# Side-chain replacements in a minibinder for a methionine sulfoxide reductase

The target is peptide-methionine (S)-S-oxide reductase from *Hexamita inflata*.

Target sequence: MQTCYFSGGRFLHLYRIFYKIHGIVQLQAGYLNSVRKNPTIQLVNSGLTNAVECLQVQYNSQEITYEELINIFIKQINVFQLNCQGSDVGTQYRAGIYHNDSKHKQIANGILSTMQFNCKEKIQVDVCSIANFYVAEDQFQLNKMEKQLIS

Starting binder: MVKLTREDLEIFADVSSAYSDLSEDERAAQLVENKEQHRPGPHKLSPDGAELLRLQQQIVEVLLERERDQARLERLAHRHVAVSRRHKAE

Folding the sequences together gives this model.
């Protein structure tokens, strides 16, 4: 059981991308690397807290690899936009891969370096360490939204 | 211009307080982070989109500079009091 973190645009978009992928055990939408502890969506929307809308992915590494997760992620975002995704503008929407160990860092950097070698535009996906992660409000967790609709 | 609502003021006050709570090391890291996040980008934004990012950068800079200036003032004040007390005792 391993955990990884991706950002790029609105976290619900990322949530829907990963929601039904085999090998994923749990997803949590949240706010990563915030200077304000336990920020609300309203505070994050200011773009002033350093927080990024982020998806935490818990996965079974025997069923899906970190490399496969990264390749899914980079295909589903615009890797060339800085501090925005589409029309969503702000540092809270910046693209990133976040790590808490050196193996994940090396894998992420390797994949992005290979991609960069094959294109002229600068890839704007950051590879950064995790300072903190705060789980977002329940209304942003798709599994909880589905439980409400089932009843 | 645009009138700030009570909610707007509460958001900015909350953000301001969060930056005041940072340690010296955390403030230094945020200065670097703010500069790196707002590096020149290759894409064309709408005028309002570009202005928004510029304002985010500038507001964070102001908050970090204010805290650095306040910390420096406090250090100078402590030194001034210490020296003044030693001089008075001479």
């Amino acid at each position: 059981m391993q955990t990884c973190y991706f950002s790029g645009g609105r976290f619900l978009h990322l949530y829907r991308i990963f929601y039904k992928i085999h090998g994923i055990v749990q997803l949590q939408a949240g706010y990563l690397n915030s200077v304000r502890k336990n920020p609300t969506i309203q505070l994050v929307n200011s773009g002033l807290t350093n927080a990024v809308e982020c998806l935490q992915v818990q996965y079974n590494s025997q069923e899906i690899t970190y490399e496969e997760l990264i390749n899914i992620f980079i295909k589903q975002i615009n890797v060339f936009q800085l501090n925005c995704q589409g029309s969503d503008v702000g540092t809270q929407y910046r693209a990133g891969i976040y790590h808490n160990d050196s193996k994940h860092k090396q894998i992420a950097n390797g994949i992005l370096s290979t991609m960069q070698f094959n294109c002229k535009e600068k890839i704007q996906v950051d590879v950064c360490s995790i300072a903190n992660f705060y789980v977002a409000e329940d209304q942003f967790q798709l599994n909880k939204m589905e439980k409400q609709l089932i009843s | 211009m645009v009138k700030l609502t009570r909610e707007d003021l509460e958001i900015f006050a909350d953000v301001s307080s969060a930056y005041s709570d940072l340690s010296e090391d955390e403030r230094a890291a945020q200065l670097v982070e703010n500069k790196e996040q707002h590096r020149p980008g290759p894409h064309k934004l709408s005028p309002d989109g570009a202005e928004l990012l510029r304002l985010q950068q500038q507001i964070v800079e102001v908050l970090l500079e204010r805290e650095r200036d306040q910390a420096r003032l406090e250090r100078l004040a402590h030194r001034h009091v210490a020296v003044s007390r030693r001089h008075k005792a001479e």

All structures and outcomes here are computed rather than measured.

## 1. A18L+E33S

Grafting A18L+E33S onto the starting binder loosens its predicted grip. Leu18 keeps alanine's contacts with target Val35 and Arg36 and adds Leu48 and Thr49, while Ser33 only grazes target Asn50. However, binder Phe12, Gln30 and Gln37 lose packing, so the larger leucine may unsettle the fit.

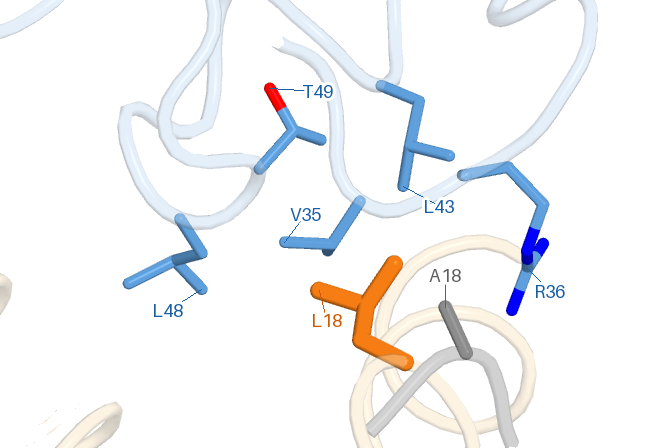
A18L beside target Val35, Arg36, Leu48 and Thr49, with the old side chain gray, the new one orange and target residues blue. Dashes in these pictures mark polar contacts in a single prediction; only those that persist from model to model count as bonds in the text.

## 2. E36R+P42G

With E36R+P42G, the binder is predicted to bind more tightly, and this mutant becomes the incumbent, the best design so far. In helix 2, Glu36 had no steady contact, whereas arginine forms a salt bridge with target Asp126, despite lying near the like-charged target Arg94. Gly42 gives up only glancing loop contacts. The bridge is a plausible cause, though neither replacement is tested alone.

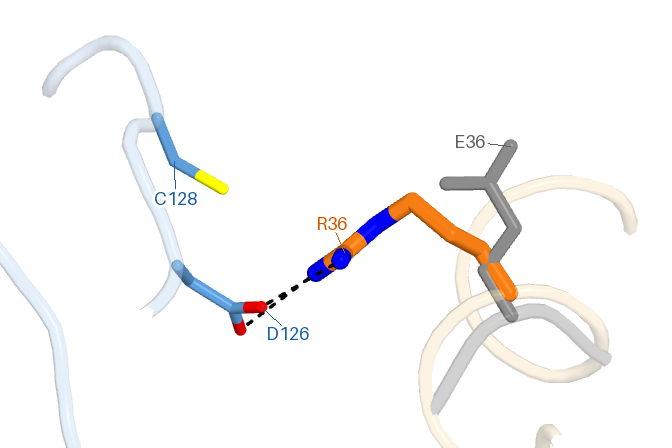
E36R with target Asp126 and Cys128.

## 3. Q30M+G49A

In terms of predicted binding, Q30M+G49A is neither a clear gain nor a loss, and the incumbent stays. Met30 lies against target Val35 and Asn50 as glutamine did, and Ala49 adds apparently inconsequential packing on target Val89.

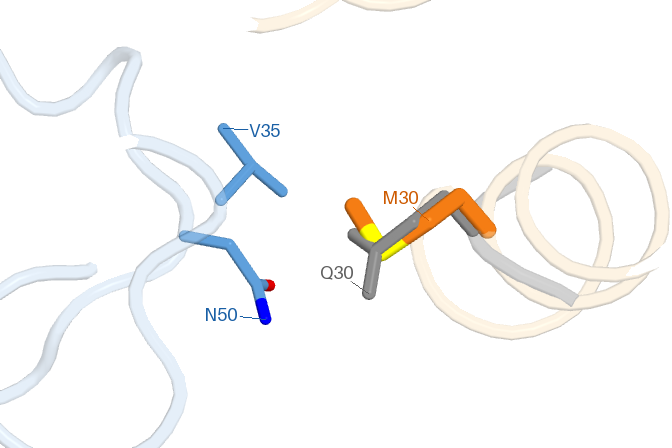
Q30M with target Val35 and Asn50.

## 4. Y19L+R39M

Should the binder carry Y19L+R39M, its affinity is expected to fall sharply. Leu19, in helix 1, still touches target Val35 but lacks the hydroxyl to hydrogen-bond with the Leu48 backbone. In the loop, uncharged Met39 loses arginine's salt bridge to target Asp126 and hydrogen bond to Gln124, and only brushes Leu82.

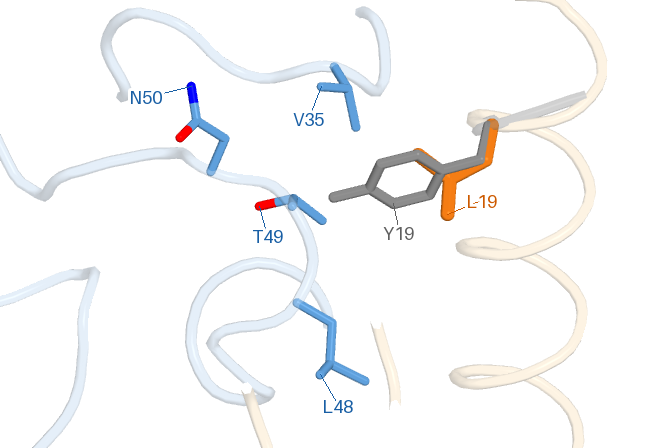
Y19L with target Val35, Leu48, Thr49 and Asn50.

## 5. H43F+Q56L

H43F+Q56L has as its predicted consequence a large loss in binding. No reliable complex emerges, so the new contacts are unknown. In the incumbent, His43 rests on target Gln81, Leu82 and Cys84. Gln56, in helix 3, hydrogen-bonds to target Thr91 and the Ser46 backbone, which a leucine side chain cannot do.

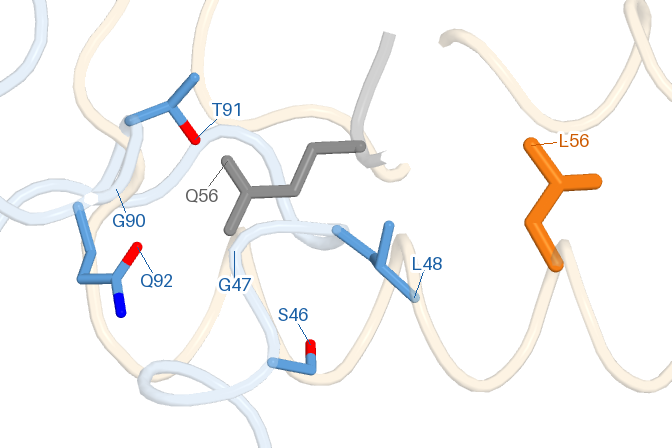
Q56L overlaid on the incumbent's pose, near target Ser46, Leu48 and Thr91.

## 6. Q37K+Q56L

The computed affinity of Q37K+Q56L comes out far behind the incumbent's, again without a dependable pose. Besides removing the Gln56 amide, this mutant replaces Gln37, which hydrogen-bonds to target Asn50 and lies against Arg94. Lysine there might be repelled by the arginine.

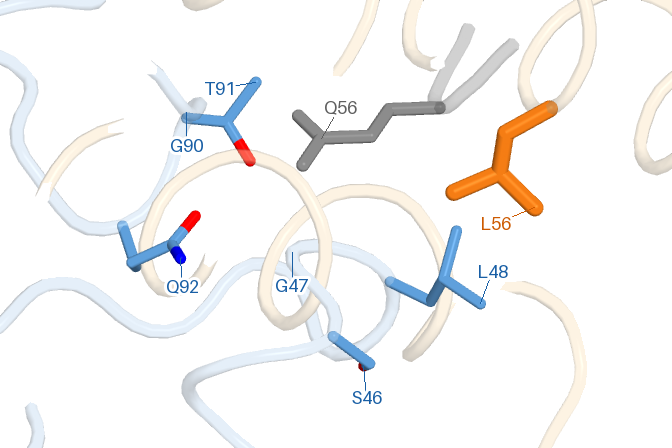
Q56L placed on the incumbent's pose, beside target Gly47, Leu48 and Thr91.

## 7. E33R+L53A

Grafting E33R+L53A onto the incumbent greatly weakens its modelled grip. Leu53 covers target Asn83, Val89 and Gly90, whereas alanine scarcely reaches Val89. Arg33 pairs with target Asp126 but approaches Arg94, and binder Arg39 loses its hold on target Leu82 and Gln124. Another salt bridge apparently cannot offset these losses.

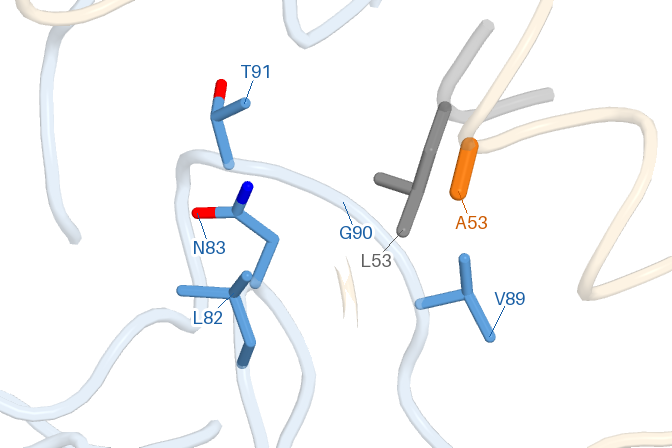
L53A with target Asn83, Val89 and Gly90.

## 8. Q37N+R39N

With Q37N+R39N, the binder is predicted to bind less tightly. The shorter Asn37 retains a backbone hydrogen bond to target Asn83 and touches Thr91, but loses the bond to Asn50. Asn39 reaches neither target Gln124 nor Asp126, suggesting that polarity cannot substitute for arginine's length and charge.

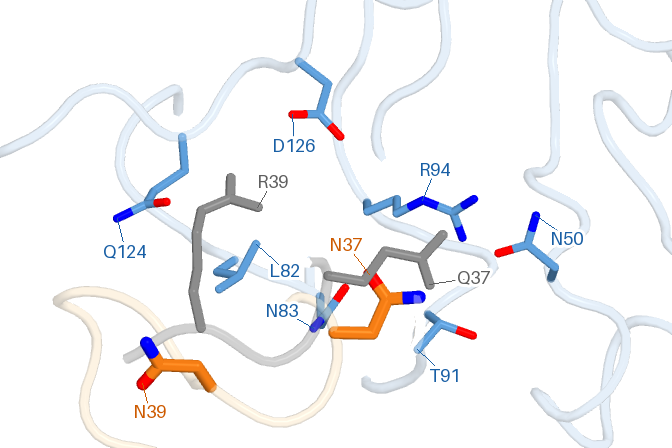
Q37N+R39N with target Asn50, Asn83, Gln124 and Asp126.

## 9. Q56L+I59S

In terms of predicted binding, Q56L+I59S is a long step backward, and no trustworthy pose is found. Binder Gln56 and Ile59 both lie against target Leu48. Small, polar serine would probably uncover part of that hydrophobic side chain, compounding the loss of the glutamine's hydrogen bonds.

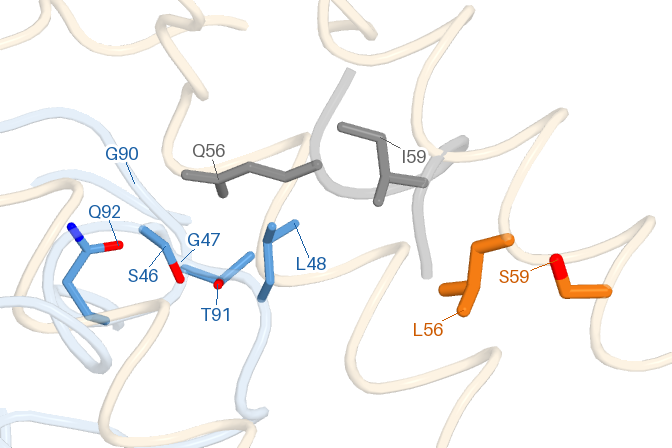
Q56L+I59S superimposed on the incumbent's pose, near target Ser46, Leu48 and Thr91.

## 10. A18G+Q30R

Should the binder carry A18G+Q30R, its predicted affinity drops steeply. Gly18 lacks the methyl group that sat against target Val35 and Arg36, and Arg30 hydrogen-bonds to target Asn50 but leaves Val35. The binder shifts, and its Gln37 loses the bonds to target Asn50 and Asn83. Uncovering Val35 from both positions may let it slide.

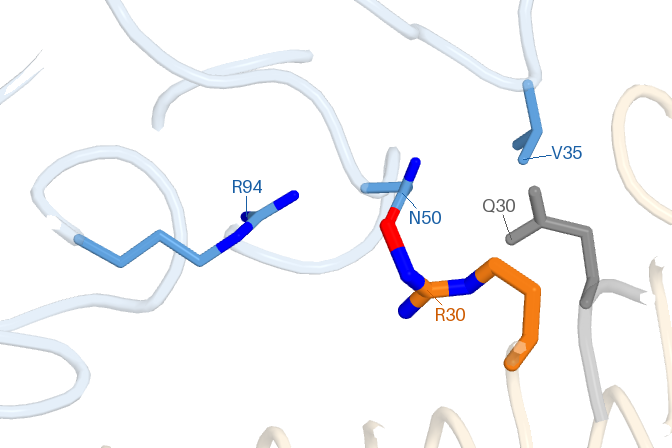
Q30R with target Val35, Asn50 and Arg94.

## 11. Q30H+R39I

For Q30H+R39I, the predicted consequence is a loss in binding. His30 preserves the packing on target Val35 and Asn50. Ile39 only skims target Leu82 and Asn83 and cannot bond to Gln124 or Asp126, making it the likelier cause.

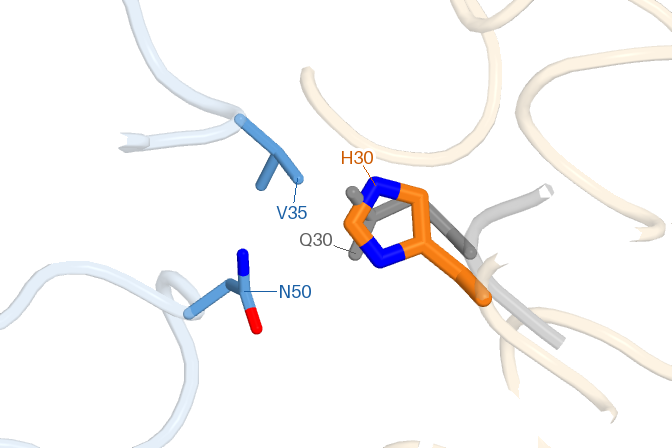
Q30H with target Val35 and Asn50.

## 12. D14E+R39W

The modelled affinity of D14E+R39W comes out behind the incumbent's. Glu14 keeps aspartate's salt bridge to target Arg36 and its contact with Leu43. Trp39, for all its bulk, hardly meets target Leu82 and loses arginine's polar contacts, which probably explains the decline.

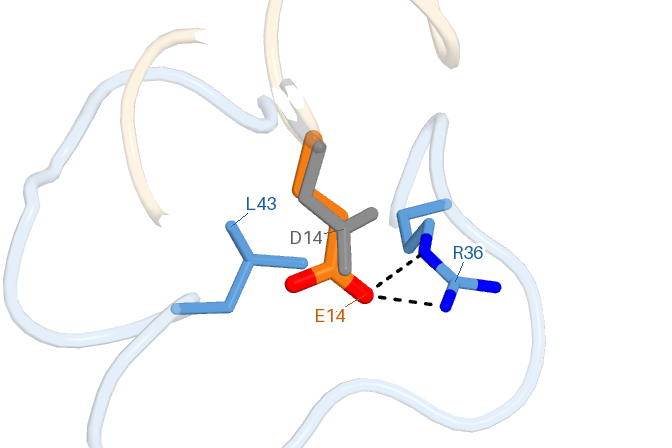
D14E with target Arg36 and Leu43.

## 13. R39F+L53I

Grafting R39F+L53I onto the incumbent loosens its predicted grip considerably. Phe39 gives up target Gln124 and Asp126 and only grazes Leu82, while Ile53 touches the same residues as leucine. The contacts do not explain why this loss exceeds that of the Trp39 mutant.

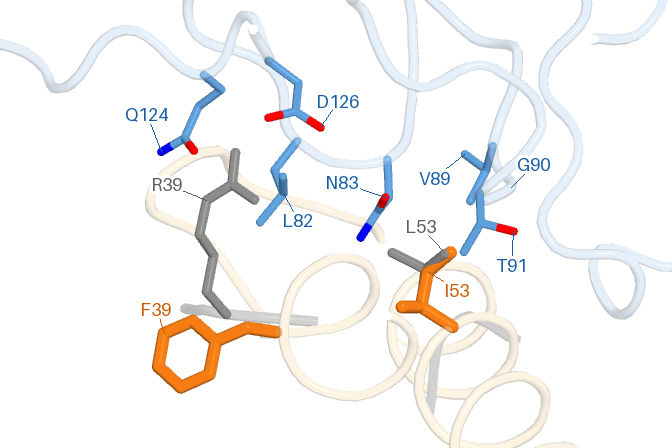
R39F+L53I with target Leu82, Val89, Gln124 and Asp126.

## 14. R39L+Q56H

With R39L+Q56H, predicted binding is far weaker, and the binder finds no reliable placement. Leucine cannot pair with target Asp126. Histidine can form hydrogen bonds, but its rigid ring may not reproduce glutamine's geometry at target Ser46 and Thr91.

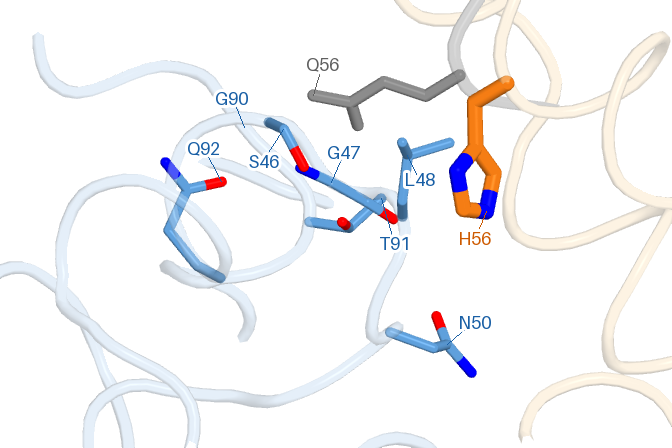
Q56H laid onto the incumbent's pose, near target Ser46, Leu48 and Thr91.

## 15. H43Q+R68W

In terms of predicted binding, H43Q+R68W is an improvement, and it becomes the incumbent. Gln43 gives up histidine's packing on target Gln81 and Cys84, but stays against Leu82 and hydrogen-bonds to its backbone. Loop position 68 makes no steady contact before or after. Elsewhere, binder Tyr19 now packs against target Leu48, and binder His80 bonds to the target Ser46 backbone. The gain may therefore be partly indirect, and neither replacement can be credited alone.

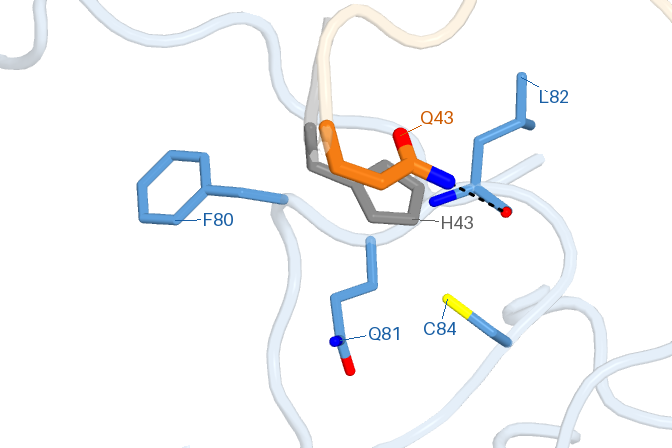
H43Q with target Gln81, Leu82 and Cys84.

## 16. Q43F+W68R

Should the binder carry Q43F+W68R, its affinity is expected to fall. Phe43 rests on target Gln81 and Cys84 but loses the packing and hydrogen bond at Leu82. The restored Arg68 has no steady contact, though its reversion may also matter.

This sequence differs from mutant 5 only in retaining Gln56, yet it has a defined pose. That comparison implicates Q56L in the earlier loss of the complex.

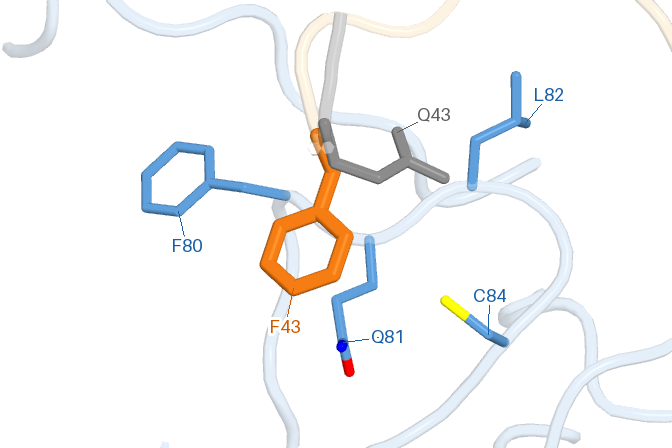
Q43F with target Gln81, Leu82 and Cys84.

## The final design

The best design is mutant 15, which carries E36R+P42G+H43Q+R68W. Its predicted binding is far better than the starting binder's, and its interface is modelled with confidence.

Final sequence: MVKLTREDLEIFADVSSAYSDLSEDERAAQLVENKRQHRPGGQKLSPDGAELLRLQQQIVEVLLEREWDQARLERLAHRHVAVSRRHKAE

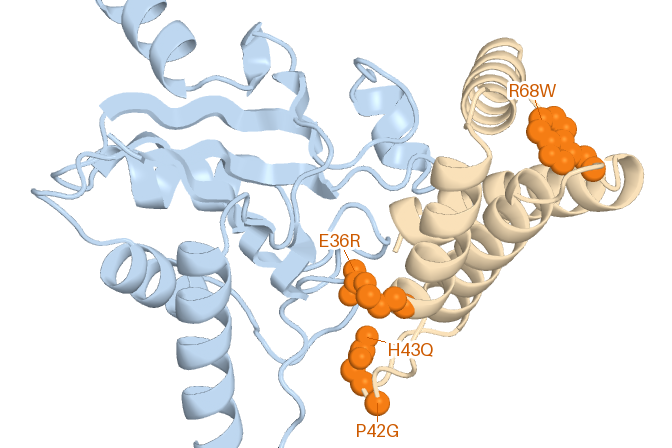
The final complex, with the target pale blue, the binder pale orange and side chains that differ from the start as orange spheres.

## What the predictions favor

The predictions favor hydrophobic cover for target Leu48, supplied by binder Phe12, Val15, Tyr19, Ile59 and Val60, and for target Val89 and Gly90, supplied by binder Leu53. Beside target Val35, binder position 18 does best as alanine, while position 30 appears to accept methionine as well as glutamine.

Around this packing, they favor polar side chains with the right reach. Binder Gln56, the best-supported anchor, bonds to target Thr91. Binder Gln37 bonds to target Asn50, and binder Tyr19 and Gln43 bond to the backbones of target Leu48 and Leu82. Charges are best matched, with binder Arg36 and Arg39 facing target Asp126 and an acid at position 14 facing target Arg36.

Because replacements come in pairs, most individual assignments remain inferences. The patterns to avoid are removing Arg39 or Gln56, trading hydrogen-bonding groups for hydrophobic bulk, and shrinking the side chains that cover the target's hydrophobic residues.